# Nanobody substitutions against the copper resistance protein NlpE

The target is the copper resistance protein NlpE from Polaribacter, possibly a single domain of it.

Target sequence: MKSILKILVVVCMFFLSCKSNEAIDVTGIYTGEFPCGDCAGIEQKMTLNADSTFVLERVYKGKGDGNVFKESGKYLVVEGKLVLDIKTSPFKYKIGENFIELLDIDGNIIKSDLNYKLIKQN

Starting nanobody, numbered sequentially along the chain: QVQLQESGGGLVQPGGSLRLSCAASGSTDGIAGMGWYRQVPGKERELVATISSAGNTKFADSARGRFTISRGNAKNTVYLQMNNLKPEDTAVYYCWSLDIRNPFERTWGQGTQVTVSS

Predicted complex (target, then binder):
Amino acid sequence: MKSILKILVVVCMFFLSCKSNEAIDVTGIYTGEFPCGDCAGIEQKMTLNADSTFVLERVYKGKGDGNVFKESGKYLVVEGKLVLDIKTSPFKYKIGENFIELLDIDGNIIKSDLNYKLIKQN
Amino acid sequence: QVQLQESGGGLVQPGGSLRLSCAASGSTDGIAGMGWYRQVPGKERELVATISSAGNTKFADSARGRFTISRGNAKNTVYLQMNNLKPEDTAVYYCWSLDIRNPFERTWGQGTQVTVSS
């Protein structure tokens, strides 16, 4: 009886890639229209500046005769999502190639047929 | 389109407990979150607690560890359980809701008084 069990254990060190964490560049001007439960829609212009500041301009269609409401502050990119640093609206946005998309308060896609995307203009 | 009805406020001694309720009615299918703010006279409203439609919760530092927020069987009712109440918790407590069809404005209830006093 000859039983020789040779176990060759090849420990392959699977490669740990050092991925460079590039900052996501969201700078630009984004426009679109969001739903409004008590108006015809909210036209928006979001300007994201290289100094990490934003300006959000909103027009409530059918309310206020074209008055532009401005809000400004700082933004952050946290875990690949755009976050505005404002007390009244702690919303996050999904960052797409040429858009940002409003997320729910849990940071998930809003499941709706309505539009929550702002499209990058340039 | 959404109406909010609070209940459960009242007078309680320091160290006591209260449970606030908020029932949402009307066009509730777009509600993404509900929660509670409170207002001490002469001060701005401050966040107390949030519960999302998925059941995730958040609390202000002043409430963490003492308060819990939960959703009732009907899903459009939320409760704020307040334990170990302090005189500093005396305020009008407002239920609020956030609807995907009006994402920049909360709907508010009329408020319920909580008074913590010996």
């Amino acid at each position: 009886m000859k039983s020789i069990l040779k176990i060759l254990v090849v420990v392959c060190m699977f490669f740990l890639s050092c991925k460079s964490n590039e900052a996501i560049d969201v700078t630009g001007i984004y426009t679109g229209e969001f739903p409004c439960g008590d108006c015809a829609g909210i036209e928006q212009k979001m300007t994201l500046n290289a100094d990490s500041t934003f300006v959000l301009e909103r027009v409530y269609k059918g309310k206020g005769d074209g008055n532009v409401f401005k809000e400004s502050g700082k933004y952050l990119v946290v875990e690949g999502k755009l976050v505005l640093d404002i007390k009244t609206s702690p919303f996050k946005y999904k960052i797409g190639e040429n858009f940002i998309e409003l997320l729910d308060i849990d940071g998930n896609i809003i499941k709706s047929d309505l539009n929550y995307k702002l499209i990058k203009q340039n | 389109q959404v109406q909010l009805q609070e209940s459960g406020g009242g007078l309680v001694q320091p160290g006591g407990s209260l449970r606030l309720s908020c029932a949402a009615s009307g066009s509730t299918d777009g509600i993404a979150g509900m929660g509670w703010y409170r207002q001490v006279p002469g001060k701005e409203r401050e966040l107390v607690a949030t519960i999302s439609s998925a059941g995730n919760t958040k609390f202000a530092d002043s409430a963490r560890g003492r308060f819990t927020i939960s959703r009732g069987n009907a899903k459009n009712t939320v409760y704020l359980q307040m334990n170990n109440l302090k005189p500093e918790d005396t305020a009008v407590y407002y239920c609020w809701s956030l609807d995907i069809r009006n994402p920049f404005e909360r709907t508010w209830g009329q408020g319920t008084q909580v008074t913590v006093s010996s």

All structures here are computed, and every effect on binding is a prediction from how the modelled interface scores, not a measurement.

## Round 1: Asn102Pro

Q: How does proline at CDR3 position 102 compare with the baseline, the best design so far?

A: Asn102Pro scores below the baseline, so the starting nanobody stays. The asparagine only grazes the target's Cys36 and Asp38, yet with proline the binder has no reliable predicted placement. Proline restricts the backbone, which may disturb the neighboring binder Arg101 and its main-chain hydrogen bonding to target Cys36 and Gly37.

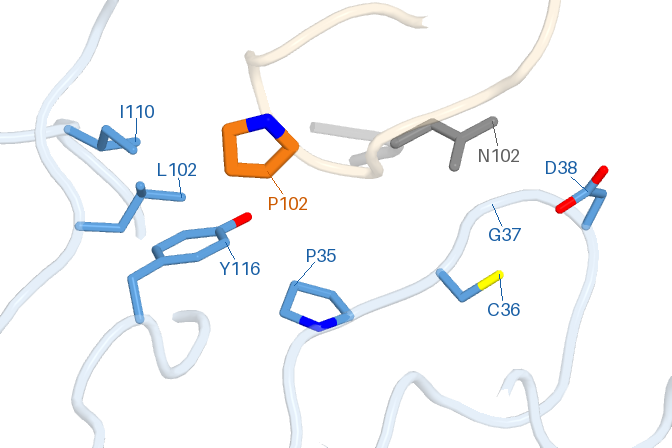
Asn102Pro near target Cys36, Gly37 and Asp38, with the old side chain gray, the new one orange and target residues blue. Each close-up shows one of several predicted models, with close polar atoms joined by dashes; only those that persist from model to model count as bonds in the text.

## Round 2: Ala54Leu

Q: What does a larger hydrophobic side chain do at position 54 in CDR2?

A: The substitution is computed to be unfavorable and is dropped. Ala54 just brushes the target's Asp106, and the leucine variant has no dependable pose. A branched, greasy group may be a poor neighbor for this acidic loop.

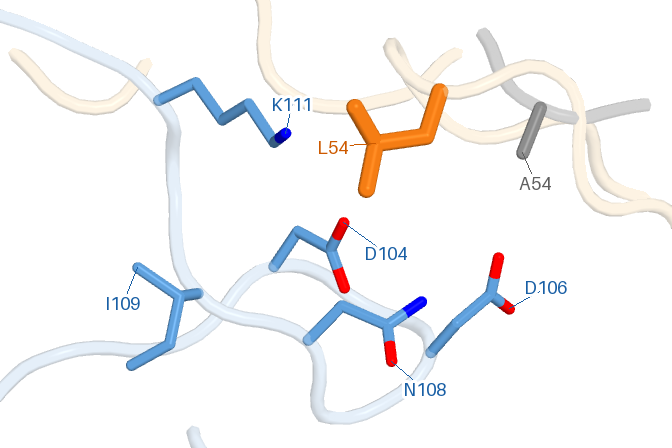
Ala54Leu with target Asp104, Asp106 and Asn108.

## Round 3: Arg106Val

Q: What happens when the binder's Arg106, in CDR3, becomes valine?

A: This variant scores far below the baseline, and arginine stays. Arg106 hydrogen-bonds to the backbone of target Thr88. Valine's short side chain cannot donate such a bond, a plausible reason why the binder's position becomes uncertain.

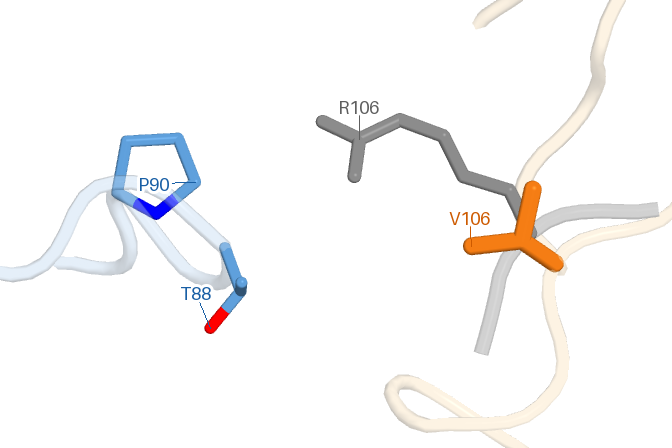
Arg106Val, overlaid on the earlier pose, with target Thr88 and Pro90.

## Round 4: Ala54Lys

Q: How does a positive charge fare at binder position 54?

A: Ala54Lys scores about level with the baseline and is not carried forward. In place of alanine's faint contact with target Asp106, lysine forms a salt bridge with target Asp104. It suits the acidic loop better than leucine did, but the cost of shedding water and restraining a flexible chain may cancel the attraction.

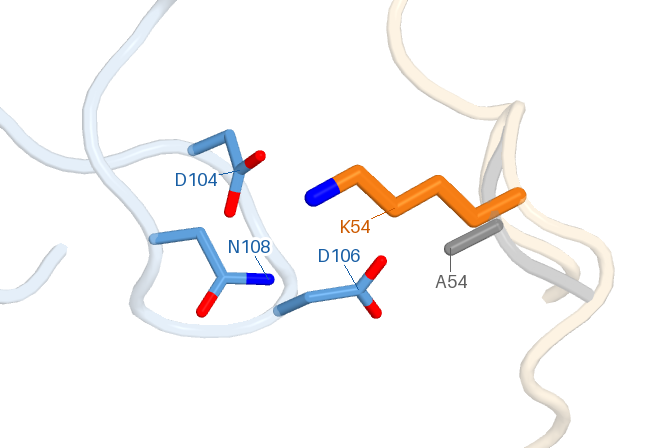
Ala54Lys with target Asp104, Asp106 and Asn108.

## Round 5: Ile100Arg

Q: What follows from exchanging isoleucine for arginine at position 100 in CDR3?

A: The exchange is computed to be unfavorable, so isoleucine remains. Ile100 rests against target Ile110 and makes a backbone hydrogen bond to target Tyr116. With arginine, no clear arrangement emerges, perhaps because a charged group is a poor substitute in that hydrophobic contact.

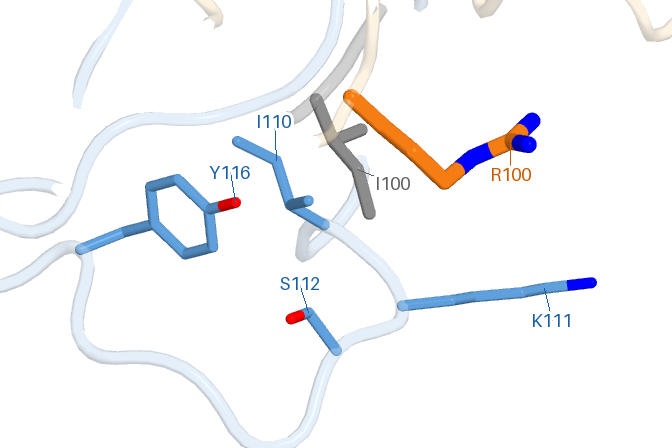
Ile100Arg with target Ile110, Lys111, Ser112 and Tyr116.

## Round 6: Arg101Trp

Q: What is the effect of tryptophan at position 101 in CDR3?

A: Arg101Trp scores below the baseline and is set aside. Arg101 pairs its backbone with that of target Cys36 and Gly37. Tryptophan could in principle do the same, so the contacts do not explain why its complex is poorly defined.

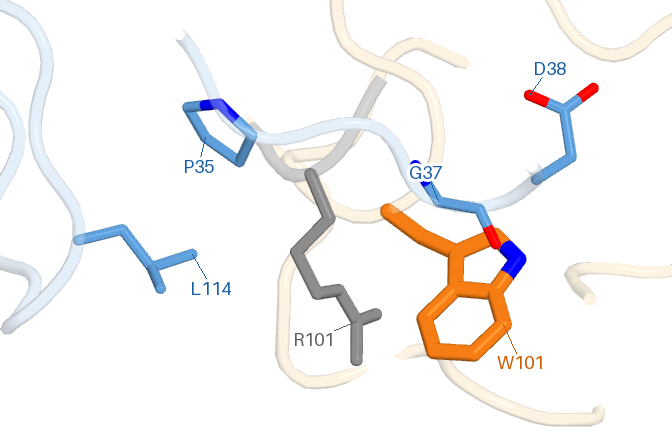
Arg101Trp, overlaid on the earlier pose, with target Pro35, Gly37, Asp38 and Leu114.

## Round 7: Ser52Val

Q: How does the design respond when Ser52 in CDR2 becomes valine?

A: Valine is computed to be unfavorable, and serine is retained. Ser52 hydrogen-bonds to target Asp106, while the variant cannot be placed with confidence. Removing the hydroxyl probably deprives that carboxylate of a well-positioned partner.

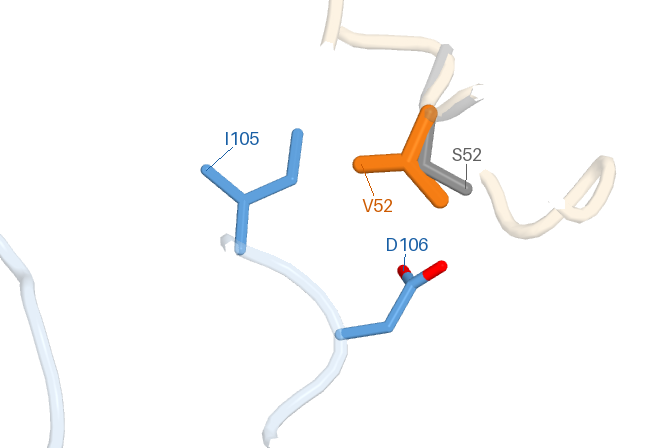
Ser52Val, overlaid on the earlier pose, with target Ile105 and Asp106.

## Round 8: Phe104Ser

Q: What does serine do in place of the binder's Phe104 in CDR3?

A: It scores far below the baseline, which is unchanged. The phenylalanine lies against target Phe34, Gln44, Arg58 and Phe91, and with serine the prediction settles on no pose. A small polar group probably leaves this partly aromatic surface without hydrophobic cover.

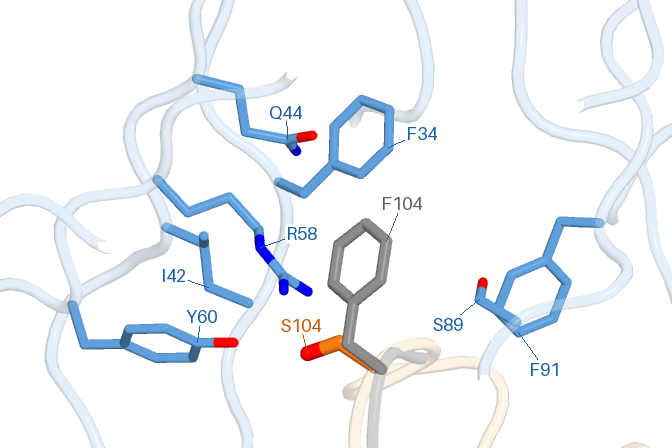
Phe104Ser, overlaid on the earlier pose, with target Phe34, Gln44, Arg58 and Phe91.

## Round 9: Asp99Ser

Q: What comes of turning Asp99 in CDR3 into serine?

A: Asp99Ser is computed to be unfavorable and is discarded. Asp99 has no consistent contact with the target, yet the variant's placement is unreliable. Contacts offer no explanation, though the aspartate might help shape CDR3.

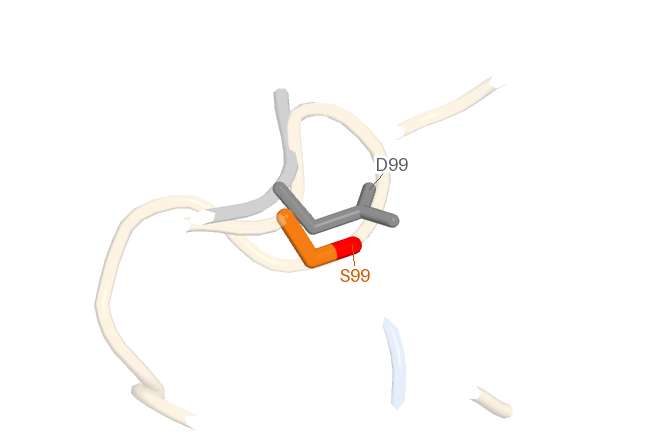
Asp99Ser, overlaid on the earlier pose, with no target residue near enough to draw.

## Round 10: Arg106Ala

Q: How does alanine fare at binder position 106?

A: Alanine scores below the baseline, so arginine again stays. Like valine, it cannot reproduce the hydrogen bond to the backbone of target Thr88, and the pose is uncertain. Both results suggest that this position benefits from a long hydrogen-bond donor.

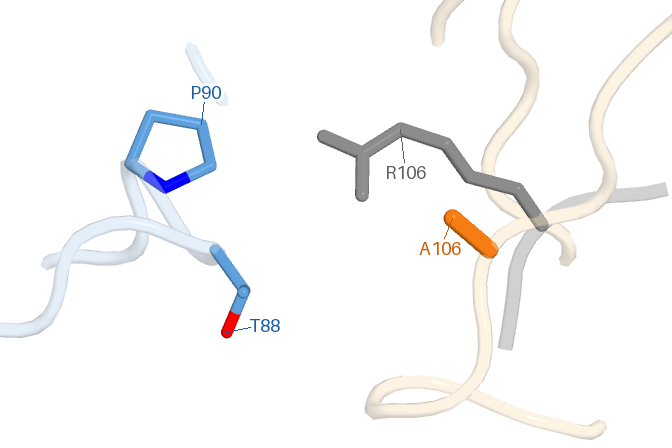
Arg106Ala with target Thr88 and Pro90.

## Round 11: Ala32Glu

Q: What does glutamate do at position 32 in CDR1?

A: Ala32Glu is computed to be favorable and becomes the baseline. Alanine hardly reaches target Ile105, whereas glutamate lies along target Asp104 and Ile105 and hydrogen-bonds to the backbone of Ile105. The added contact apparently outweighs having its negative charge close to that of Asp104.

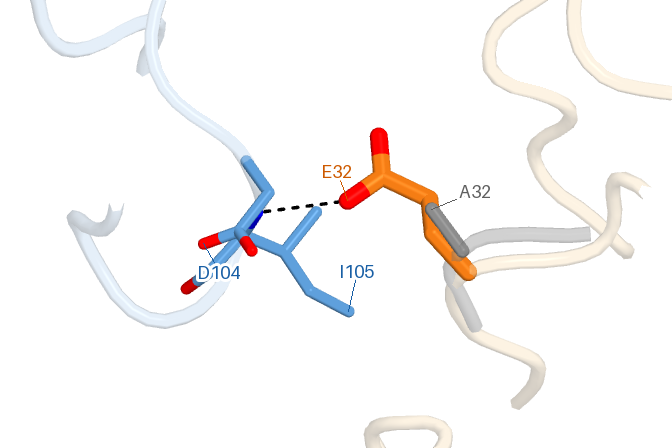
Ala32Glu with target Asp104 and Ile105.

## Round 12: Glu32Ile

Q: What happens if the binder's new Glu32 becomes isoleucine?

A: The design scores far below the baseline, and glutamate is kept. Isoleucine removes the like charge near target Asp104, but also the side chain's ability to hydrogen-bond to target Ile105, and no trustworthy pose remains. Its branching close to the backbone may also fit poorly here.

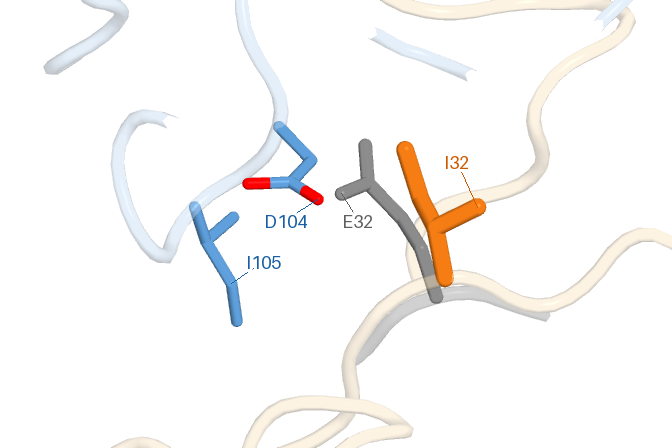
Glu32Ile with target Asp104 and Ile105.

## Round 13: Phe104Val + Glu105Arg

Q: How do a smaller hydrophobe and a charge reversal fare together in CDR3?

A: The pair scores above the baseline, and both substitutions are carried forward with Glu32. Val104 keeps phenylalanine's contacts with target Phe34 and Arg58, though not those with Gln44 and Phe91. Arg105 leans on target Tyr60 as glutamate did and adds a salt bridge with target Asp38, despite the like charge of target Lys63 nearby. The binder's Pro103 also gains contact with target Pro35 and Tyr116.

Unlike serine, valine preserves hydrophobic character, and arginine complements the aspartate. Either could contribute, but neither is tested alone, so the credit belongs to the pair.

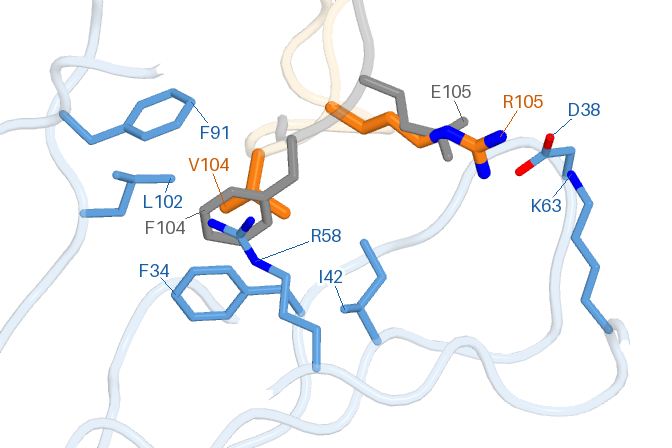
Phe104Val + Glu105Arg with target Phe34, Asp38, Arg58, Lys63 and Phe91.

## Round 14: Glu32Phe

Q: What does an aromatic ring do at binder position 32?

A: Phenylalanine is computed to be favorable and replaces glutamate in the baseline. It gives up the hydrogen bond to target Ile105, but still covers target Asp104 and Ile105, reaches target Ile110 and brings no like charge. Broader nonpolar contact and relief of repulsion plausibly both help.

Elsewhere, binder Ile100 now touches target Ser112 and binder Val104 reaches target Phe91, while binder Pro103 loses contact with target Phe34.

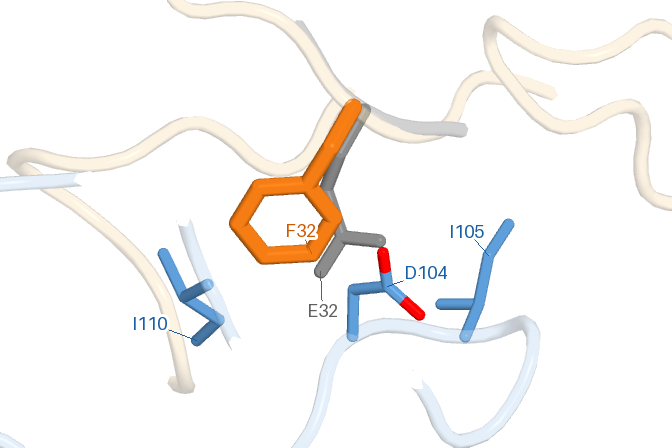
Glu32Phe with target Asp104, Ile105 and Ile110.

## Round 15: Arg101Leu

Q: How does leucine compare with arginine at binder position 101?

A: Arg101Leu scores below the baseline and is not adopted. The backbone hydrogen bonding to target Cys36 and Gly37 persists, so lost contacts do not account for the drop. Arginine's charge may matter at longer range, since the target loop also carries Asp38.

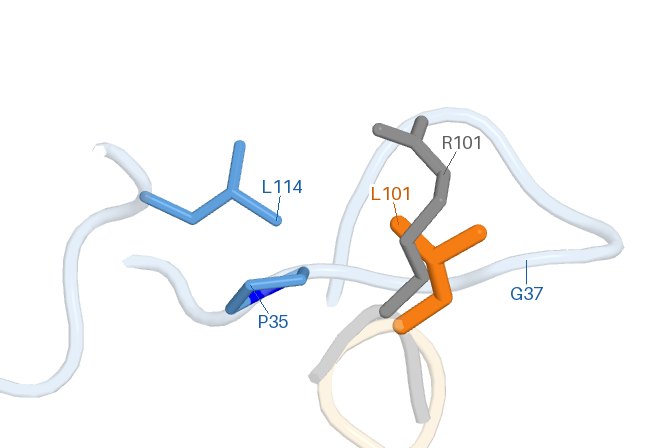
Arg101Leu with target Pro35, Gly37 and Leu114.

## Round 16: Arg101Ser

Q: What about a small polar side chain, serine, at the same position?

A: Serine is computed to be strongly unfavorable, leaving Arg101 in place. Once more the main-chain pairing with target Cys36 and Gly37 survives. Tryptophan, leucine and serine all lack arginine's charge, and serine also lacks bulk, which might explain its larger penalty. The contacts cannot confirm this.

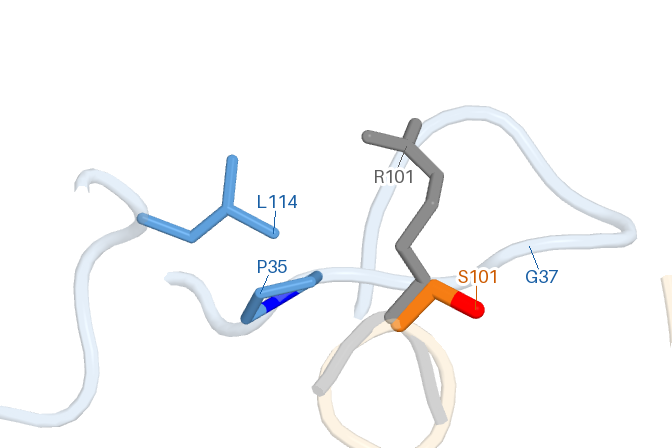
Arg101Ser with target Pro35, Gly37 and Leu114.

## Round 17: Asn102Asp

Q: What happens when the amide of binder Asn102 becomes a carboxylate?

A: The variant scores below the baseline, so asparagine stays. In the current baseline, Asn102 hydrogen-bonds to the backbone of target Gly37. Aspartate keeps such a bond and nestles against target Cys36 and Gly37, and binder Gln1 gains a hydrogen bond to the Gly37 backbone too. However, the new negative charge sits near target Asp38, and repulsion probably outweighs those additions.

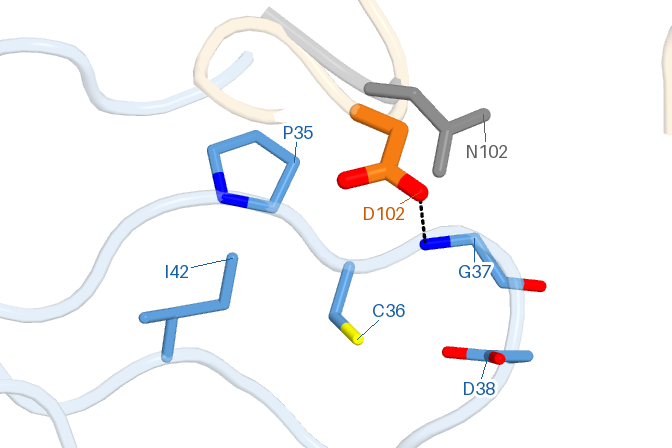
Asn102Asp with target Cys36, Gly37 and Asp38.

## Round 18: Ser52Trp + Ala54Arg

Q: How do two larger side chains fare together in CDR2?

A: Together they score far below the baseline, and neither is kept. Ser52 touches target Ile105 and hydrogen-bonds to target Asp106, which Ala54 only skims. The variant has no well-defined placement. Tryptophan may crowd the site and break serine's bond, consistent with the valine result, but its effect cannot be separated from arginine's.

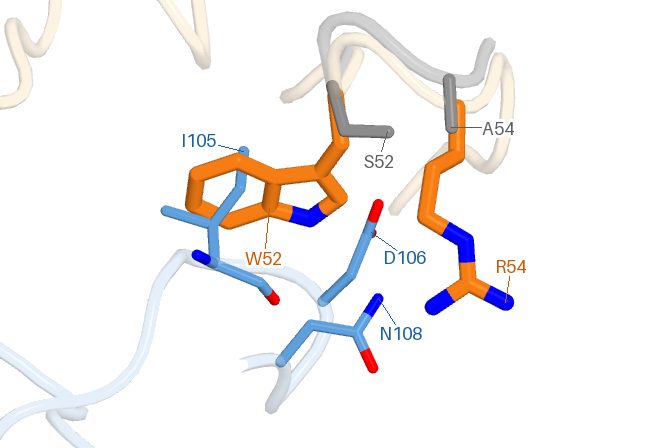
Ser52Trp + Ala54Arg, overlaid on the earlier pose, with target Ile105, Asp106 and Asn108.

## Round 19: Phe32Ile

Q: What results from swapping the ring of binder Phe32 for isoleucine?

A: Phe32Ile is computed to be strongly unfavorable, and phenylalanine remains. The ring spans target Asp104, Ile105 and Ile110, whereas isoleucine again yields no credible pose. Since alanine, glutamate and phenylalanine are all accommodated, the likelier problem is isoleucine's branching next to the backbone. Hydrophobicity alone is not enough.

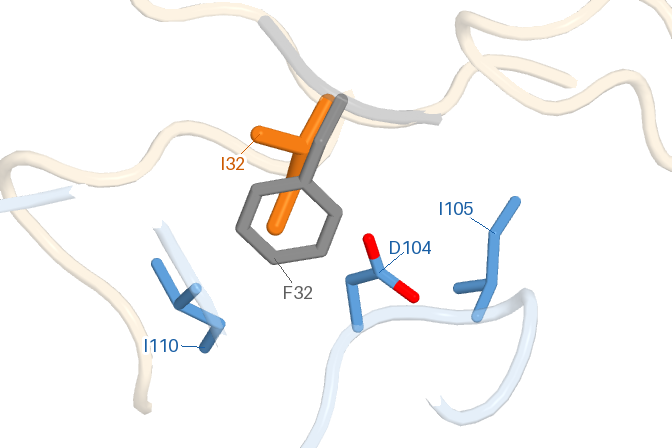
Phe32Ile, overlaid on the earlier pose, with target Asp104, Ile105 and Ile110.

## The resulting design

The best design is the baseline from round 14, carrying Ala32Phe + Phe104Val + Glu105Arg. It scores far above the starting nanobody, and its interface is predicted with confidence.

Final sequence: QVQLQESGGGLVQPGGSLRLSCAASGSTDGIFGMGWYRQVPGKERELVATISSAGNTKFADSARGRFTISRGNAKNTVYLQMNNLKPEDTAVYYCWSLDIRNPVRRTWGQGTQVTVSS

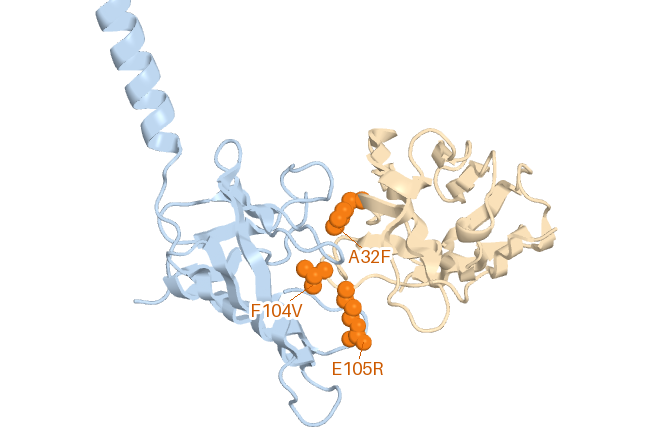
The whole final complex, with the target pale blue, the binder pale orange and side chains that differ from the start as orange spheres.

## What this target wants from a binder

The predictions favor nonpolar cover for two target surfaces. Around target Ile105 and Ile110, that means an aromatic ring at binder position 32 and isoleucine at 100. Over target Phe34, Arg58 and Phe91, it means a hydrophobe at binder position 104, where valine serves when accompanied by Arg105. The adjacent binder Pro103, never varied, rests on target Pro35, Leu102 and Tyr116.

Polar partners complete the modelled interface. The target loop from Cys36 to Asp38 pairs with the backbone of binder Arg101, hydrogen-bonds with the neutral Asn102 and forms a salt bridge with Arg105. Target Asp106 is met by the binder's small Ser52 and by Asn56. The backbone of target Thr88 hydrogen-bonds with binder Arg106 and framework Tyr37.

Within the binder, the predictions argue against isoleucine at 32, valine at 52, leucine at 54, arginine at 100, proline or a negative charge at 102, serine at 104 and short nonpolar side chains at 106. They also favor leaving Asp99 and Arg101 alone, although their contacts do not reveal why. Finally, an added salt bridge or extra contact does not by itself raise predicted affinity, as Lys54 and Asp102 show.